Designing a minibinder against RecX

The starting design is a helical minibinder of 88 residues, set against the regulatory protein RecX from Bacillota.

Target sequence: MTPPRSALTYALTLLGRRDYSTFEIEEKLKGKGYPLEEISTAVGRLREWNYLDDKKYIRRQIDKYRTAHKSRTYIRQRLKLAGLEPILVDESLNRWYSPTQEREVIRYWWEKCFNAQTAAPEKKLIMRWARRLYAAGFPGEEIRPYLNNDQES

Starting sequence: GMTPAEMRAEADRLFEAFKRVKNKEEAMTALDATNRLQRQLDAVDPGDISEADRASLERSLHELKRKSVLFMPRVYAAEDRRRRRRGR

The two are predicted to dock like this:
Amino acid sequence: MTPPRSALTYALTLLGRRDYSTFEIEEKLKGKGYPLEEISTAVGRLREWNYLDDKKYIRRQIDKYRTAHKSRTYIRQRLKLAGLEPILVDESLNRWYSPTQEREVIRYWWEKCFNAQTAAPEKKLIMRWARRLYAAGFPGEEIRPYLNNDQES
Amino acid sequence: GMTPAEMRAEADRLFEAFKRVKNKEEAMTALDATNRLQRQLDAVDPGDISEADRASLERSLHELKRKSVLFMPRVYAAEDRRRRRRGR
């Protein structure tokens, strides 16, 4: 058996690779078999040092996924899996990835799929695009205007 | 409190300081200064800083904290080993 790293040392190694929520760090430490008291102490030190800050984690994750053109629903689901409270997540989404910004992301996907052309795309292609966006978590009420031929293509 | 320009200058100073960090004490000093700068930014009223300036400083502070983490596992791993040897 290799000498066991302390929970703190192991957590610092994880944080050197990427951002984690407090819940994710706790789950990683539990999975390694560290005692709960040692986990609690390590988390306290990491918070003191500002290596764990769930509010900043949420903001950075929202920025990351918004830039990757993900839906607000997708982000909400990812943050729920990371152990973040839904109310805090929704407050952060309203601040940093508003429904107005999400409408612009839907437009981005339209332009990427169909390019800026003078003729409207074939309806079958528009329906396929819409189903993909809906499956990706974009709100149907924001997709629906693109299904009408009097919208810009 | 600090202006956004003064905060930018302090962040730049800290990036240079982290290039020279050689031990735990220097790393903790730079981390403490980074955390003080973060507290200054968090205390700025929304009307006193643009969203773009705040976002830029937040990114810089995040990068500074990640730079500090490069030294911490090595420093604490060595302390863990020394404590285990002394303790038995």

Every complex described here is a computed model, and every binding outcome is a prediction drawn from such models rather than a measurement.

The binder meets the target with its second and third helices. Its Leu31, Val69, Met72, Pro73 and Tyr76 cover a hydrophobic patch made of target Leu8, Leu12, Leu15, Trp49 and Tyr51. On one side, binder Asp80 hydrogen-bonds to target Ser6 and Thr9. On the other, binder His62 and Arg66 engage the target loop around Asp19, while binder Asp42 and Glu58 form salt bridges with target Lys56. Each new design is built from, and compared with, the best one so far, which we call the reference.

1. L31P/E51L gives a much lower predicted affinity. In the reference, binder Leu31 lies against target Trp49 and Tyr51, while binder Glu51 only grazes target Arg95 and Trp96. The altered binder cannot be placed reliably, so there are no new contacts to read. Proline lacks the backbone NH that a helix uses for hydrogen bonding and may distort helix 2, but the effects of the two changes cannot be separated. The starting design remains the reference.

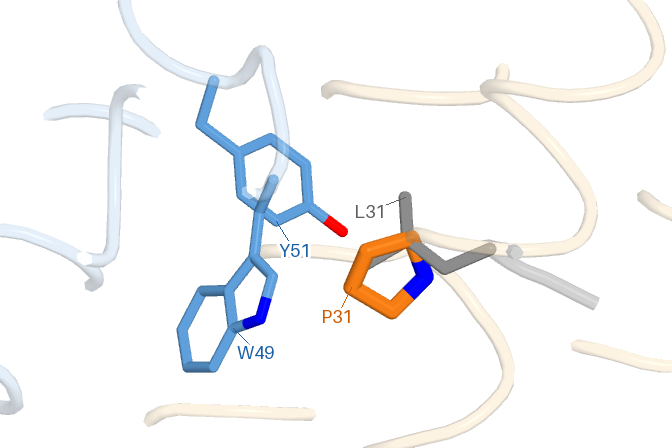
L31P beside target Trp49 and Tyr51, with the old side chain in gray, the new one in orange and target residues in blue. Throughout, dashed lines are the polar contacts of just the one model drawn; some don't hold up in repeat predictions, and the text doesn't count them.

2. With A55R/S68T, predicted affinity is higher. Binder Ala55 hardly reaches target Arg59, whereas the longer arginine rests against target Asp63, though close to the like charge of target Arg66. Binder Thr68 keeps the serine's hydrogen bond to target Tyr51. Elsewhere, binder Leu70 gains contact with target Gly16, and binder Arg66 loses contacts with target Leu15, Arg17 and Arg18. Reaching an acidic residue may help, although neither change is tested alone. Both are carried forward.

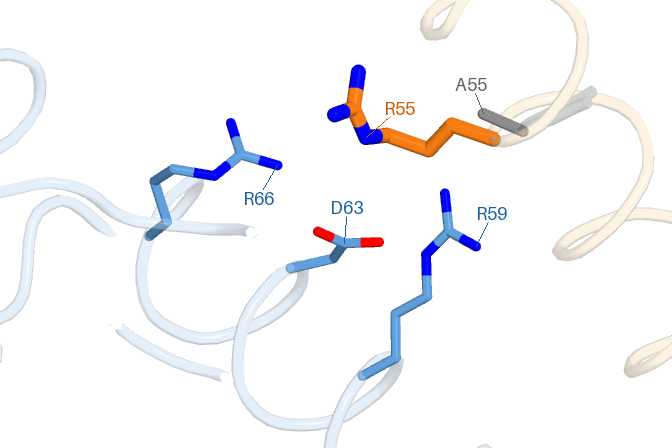
A55R with target Arg59, Asp63 and Arg66.

3. D42N/R54F/R55Q/E58I lowers predicted affinity. The salt bridges from binder Asp42 and Glu58 to target Lys56 disappear, and the binder settles in a different pose. Its residues 54 and 55, formerly beside target Arg59 and Asp63, move with Ile58 to the surface around target Thr9, Leu12 and Thr13. Charged residues may help fix where the binder sits, while new hydrophobic ones could offer a competing way to dock. The reference stands.

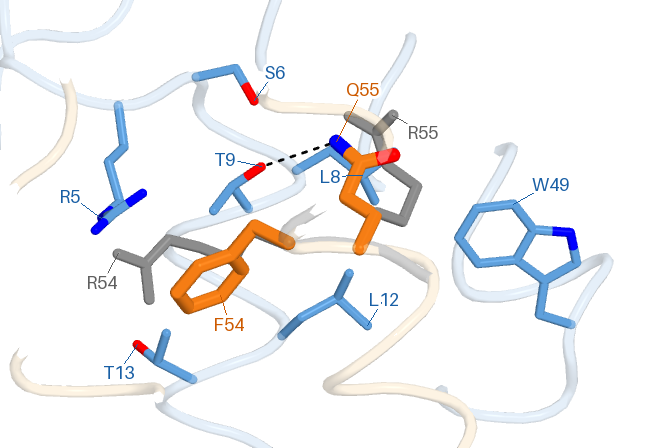
R55Q and R54F near target Arg5, Leu8, Thr9, Leu12 and Thr13, with the old binder laid onto the new pose.

4. For K65N/T68M/R83N/R84V, predicted affinity is far lower. In the reference, binder Lys65 lies along target Asn50 and Tyr51 and bonds to the Asn50 backbone, and binder Thr68 bonds to that same tyrosine. Binder Arg84 holds target Pro4, while binder Arg83 makes only glancing contact. The new design yields no dependable placement. Disturbing polar contacts at two separate sites could explain this, but no single change can be blamed, and none is kept.

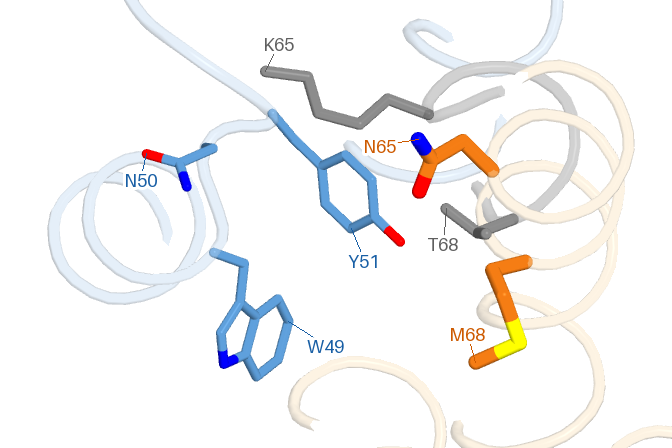
K65N and T68M with target Trp49, Asn50 and Tyr51.

5. D80E alone leaves predicted affinity lower. Binder Asp80 hydrogen-bonds to target Ser6, including its backbone, and to target Thr9. Glutamate gives up these bonds and leans on target Leu8. Binder Arg83 also comes near the positive target Arg45, and binder Leu70 leaves target Gly16. Since the charge is the same, the likely problem is length: the extra methylene seems to carry the carboxylate past its partners. Asp80 stays.

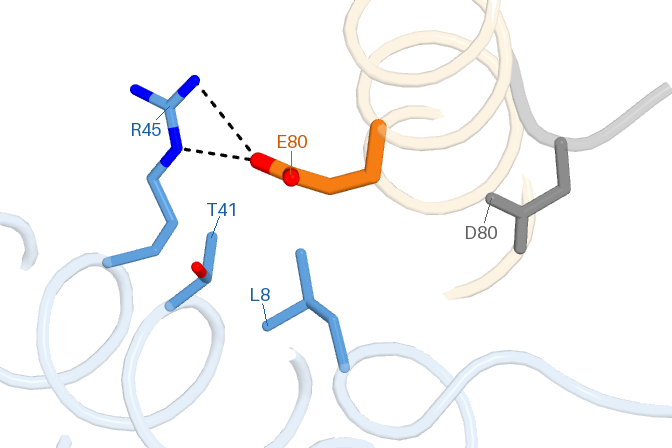
D80E near target Leu8, Thr41 and Arg45, with the old binder superimposed on the new pose.

6. Predicted affinity is much lower with T68D. Like threonine, the aspartate hydrogen-bonds to target Tyr51, and it also rests against that residue. Binder Lys65 loses its bond to the backbone of target Asn50, but these modest differences do not explain so large a drop. The reference keeps Thr68.

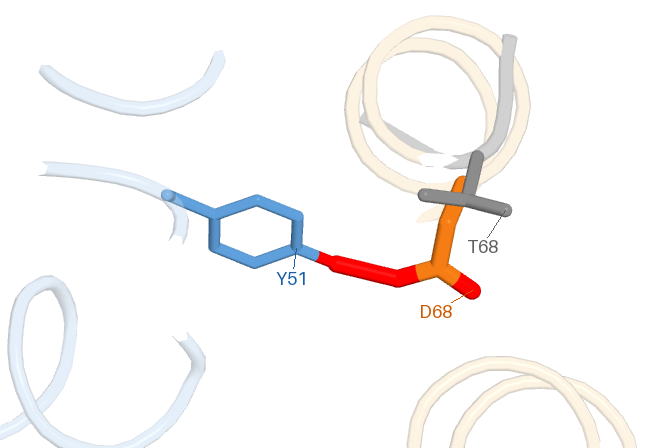
T68D beside target Tyr51.

7. P73A raises predicted affinity. Binder Pro73 touches target Leu12 and Thr13, and alanine keeps only the Leu12 contact. The gains appear elsewhere along helix 3: binder Arg66 meets target Gly16 and forms a salt bridge with target Asp19, and binder Tyr76 adds a backbone hydrogen bond with target Thr9. Removing a proline probably lets the helix take a more regular shape and present its other residues better. This design becomes the reference.

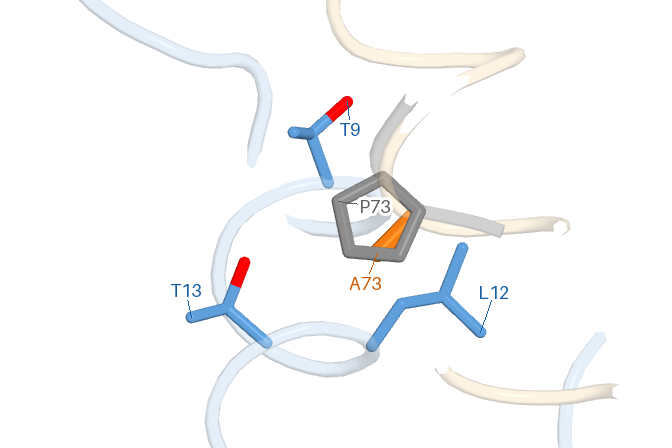
P73A with target Thr9, Leu12 and Thr13.

8. The design carrying Q38D/T68D/V69I/L70I has a higher predicted affinity. Binder Gln38 only brushes target Lys56, whereas Asp38 forms a salt bridge with it, and binder Glu58 switches from that lysine to target Arg59. Binder Ile69 stays on target Leu12, Leu15 and Tyr51 but leaves Gly16, which binder Ile70 covers as the leucine did. Binder Asp68 keeps the bond to target Tyr51. The new charge pairing and the slightly larger residue 69 are plausible contributors, though neither is isolated. Notice that T68D, costly alone in design 6, is accommodated here, which suggests that its effect depends on its surroundings. All four changes are carried forward.

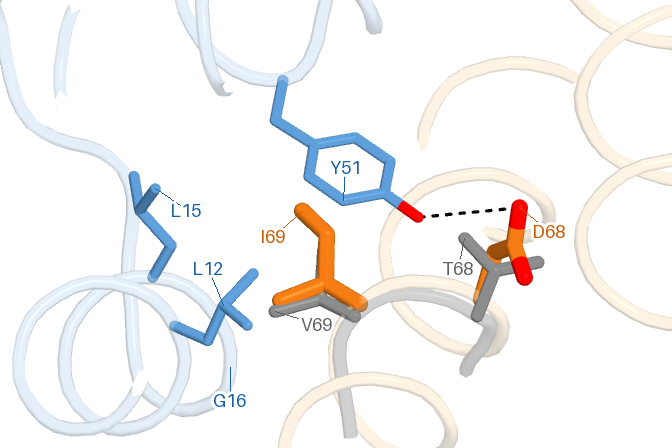
V69I and T68D with target Leu12, Leu15, Gly16 and Tyr51.

9. R55Y/I69L/Y76W/D80N makes predicted affinity far lower. Binder Tyr55 touches target Asp63 but cannot replace the arginine's salt bridge. Binder Leu69 and Trp76 keep their predecessors' hydrophobic partners, although the backbone bond from residue 76 to target Thr9 goes. Binder Asn80 loses the bonds to target Ser6 and Thr9, and binder Lys65 lets go of target Asn50. The combined loss of polar contacts may be responsible, perhaps because the reshaped side chains shift the helix. The reference is retained.

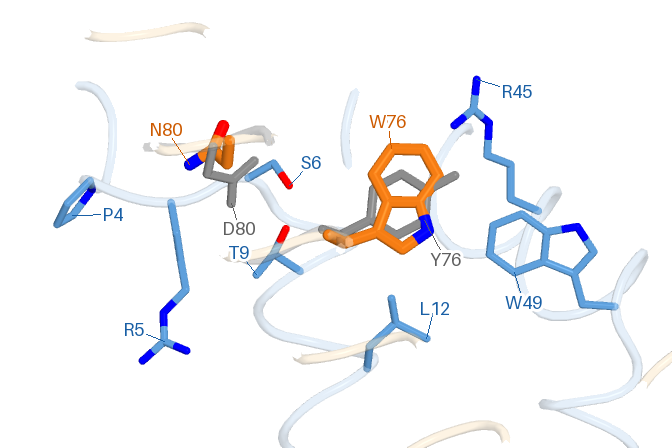
Y76W and D80N among target Ser6, Thr9, Leu12, Arg45 and Trp49.

10. After R66Q/I69V/I70P/Y76N, predicted affinity is lower. Binder Arg66 bonds to the backbone of target Leu15 and Arg17 and pairs with target Asp19, whereas glutamine scarcely reaches this region. Binder Asn76 bonds to target Ser6 and Thr9 but gives up the ring's contacts with target Leu12 and Trp49. Binder Val69 still covers the hydrophobic patch, while Pro70 loses target Gly16 and puts a proline back in helix 3. The missing arginine, the missing ring and the proline could each contribute. These changes are dropped.

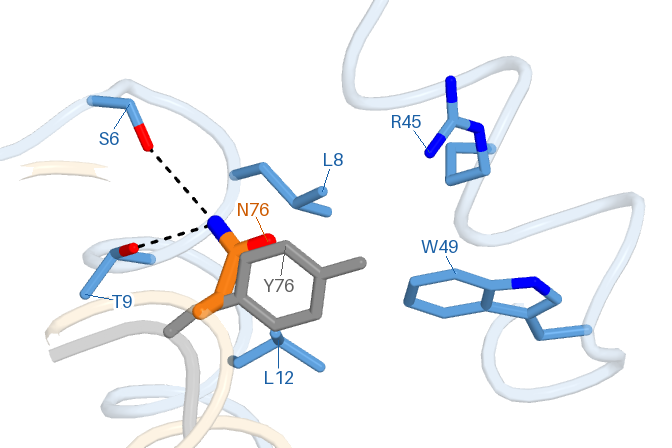
Y76N with target Ser6, Leu8, Thr9, Leu12 and Trp49.

11. A73R leaves predicted affinity about the same. The arginine keeps alanine's contact with target Leu12 and adds target Thr13. Binder Asp80 gains packing against target Ser6, while binder Ile70 loses target Gly16. That a small and a large residue serve about equally supports the idea that design 7 gains by removing proline. The reference keeps Ala73.

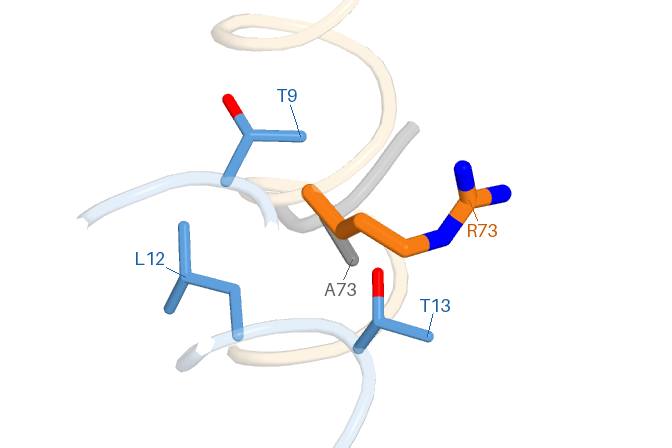
A73R with target Thr9, Leu12 and Thr13.

12. With D80N, predicted affinity is essentially unchanged. Asparagine keeps a hydrogen bond to target Thr9 but loses those to target Ser6, and binder Tyr76 trades its backbone bond with Thr9 for packing. Read alongside D80E, this suggests that length matters more than charge here. It also shows that D80N alone does not account for design 9. Asp80 remains in the reference.

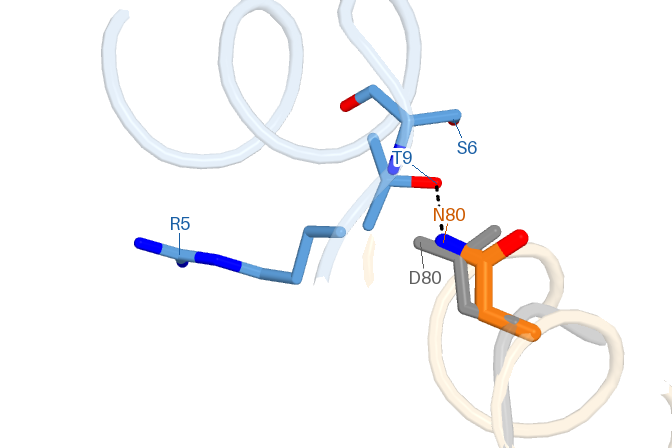
D80N with target Arg5, Ser6 and Thr9.

13. Predicted affinity is lower for D42E/E58K/R66N/I69V. Binder Glu42 preserves the salt bridge with target Lys56, and binder Val69 has the same partners as isoleucine. Binder Lys58, however, puts a positive charge beside target Arg59, where glutamate makes a salt bridge. Binder Asn66 loses the arginine's backbone bonds and its pairing with target Asp19. These two changes are the likelier causes, though neither is tested separately. The reference stands.

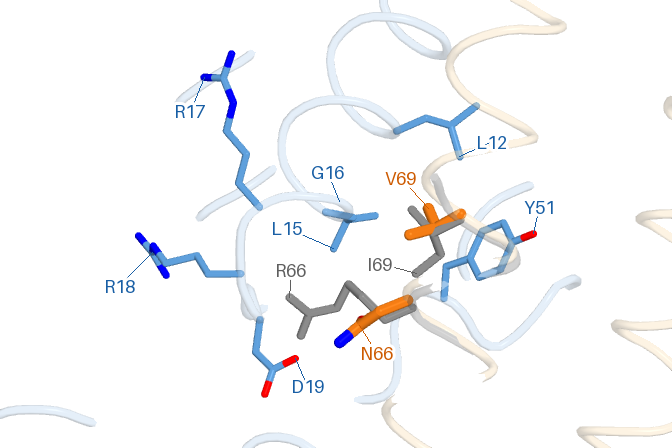
I69V and R66N near target Leu12, Leu15, Arg17, Asp19 and Tyr51.

14. L31V/R55S makes little difference to predicted affinity. Binder Val31 keeps target Tyr51 but no longer reaches target Trp49, while binder Met72 gains contact with target Leu12. Binder Ser55 has no lasting contact, so the salt bridge to target Asp63 is lost together with the closeness to target Arg59 and Arg66. Attraction and repulsion may roughly cancel for an arginine there. Neither change is kept.

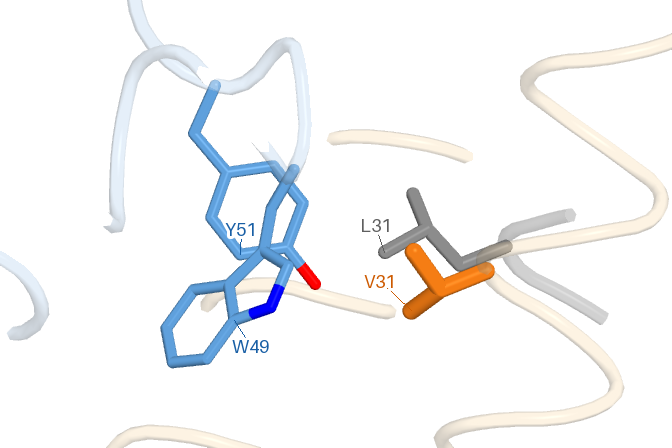
L31V beside target Trp49 and Tyr51.

15. For D38Q/D68S, predicted affinity is about level with the reference. Both positions return to their starting residues. Binder Gln38 touches target Lys56 without a salt bridge, but binder Glu58 now pairs with that lysine, which may compensate. Binder Ser68 still bonds to target Tyr51 and also lies against it. The two aspartates thus seem dispensable as a pair, which points toward the isoleucines as the source of the gain in design 8. The reference is unchanged.

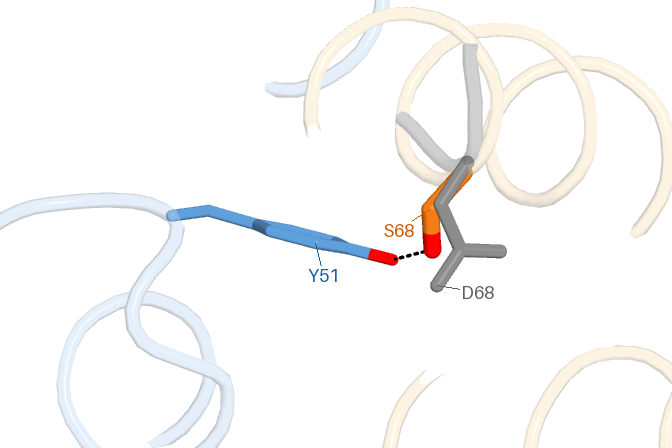
D68S beside target Tyr51.

16. I69W results in a much lower predicted affinity. Binder Ile69 sits among target Leu12, Leu15 and Tyr51, whereas tryptophan loses Leu12 and meets Gly16 instead. Binder His62 also loses its hydrogen bonds to target Asp19 and Arg60, and binder Lys65 its packing against target Asn50. The indole is probably too bulky for this site and pushes the neighboring turns of the helix out of place. Ile69 stays.

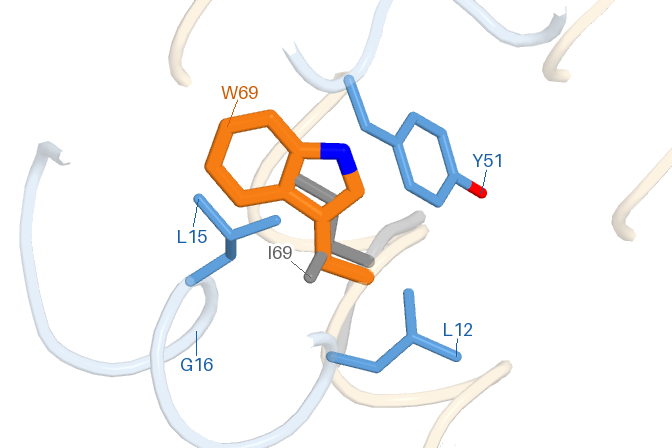
I69W with target Leu12, Leu15, Gly16 and Tyr51.

The best design overall is design 8, which differs from the start by Q38D/A55R/S68D/V69I/L70I/P73A. Its predicted affinity is far higher than that of the starting design, and its interface is modeled with confidence.

Final sequence: GMTPAEMRAEADRLFEAFKRVKNKEEAMTALDATNRLDRQLDAVDPGDISEADRRSLERSLHELKRKDIIFMARVYAAEDRRRRRRGR

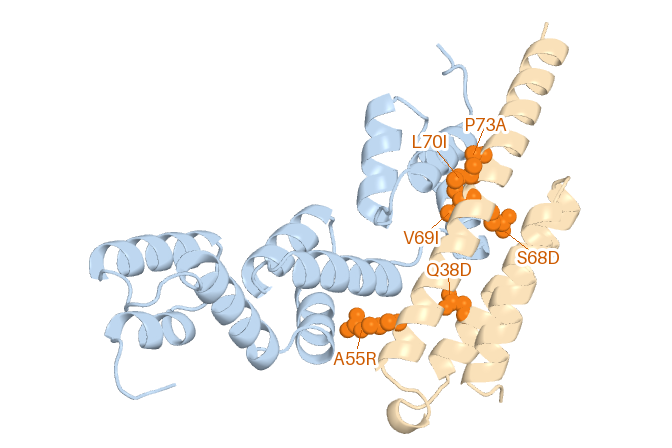
The whole final complex, with the target in pale blue, the binder in pale orange and the side chains that differ from the start as orange spheres.

Against RecX, the predictions favor uninterrupted helices laid across the hydrophobic patch of target Leu8, Leu12, Leu15, Trp49 and Tyr51. Binder positions 31, 69, 72, 73 and 76 carry this contact. Position 69 suits a medium, branched side chain such as isoleucine, and position 73 accepts alanine or arginine. The best design has leucine at 31, methionine at 72 and tyrosine at 76, with Ile70 alongside on target Gly16.

Around that core, the predictions favor polar side chains of matching reach. Binder His62 and Arg66 serve the target's Asp19 loop, binder Lys65 lies along target Asn50, and a small hydrogen-bonding residue at binder position 68 meets target Tyr51. A short aspartate or asparagine at binder position 80 reaches target Thr9, and acidic residues among binder positions 38, 42 and 58 face target Lys56 and Arg59. Binder position 55 appears more forgiving. Several of these preferences, including those at 58, 65, 66 and 76, rest on grouped changes and are less certain.

The models disfavor proline within the contacting helices, tryptophan at 69, the longer glutamate at 80, and removal or reversal of the acidic patch facing the target's basic residues. Aspartate at 68 calls for caution, since its predicted effect depends on the rest of the design.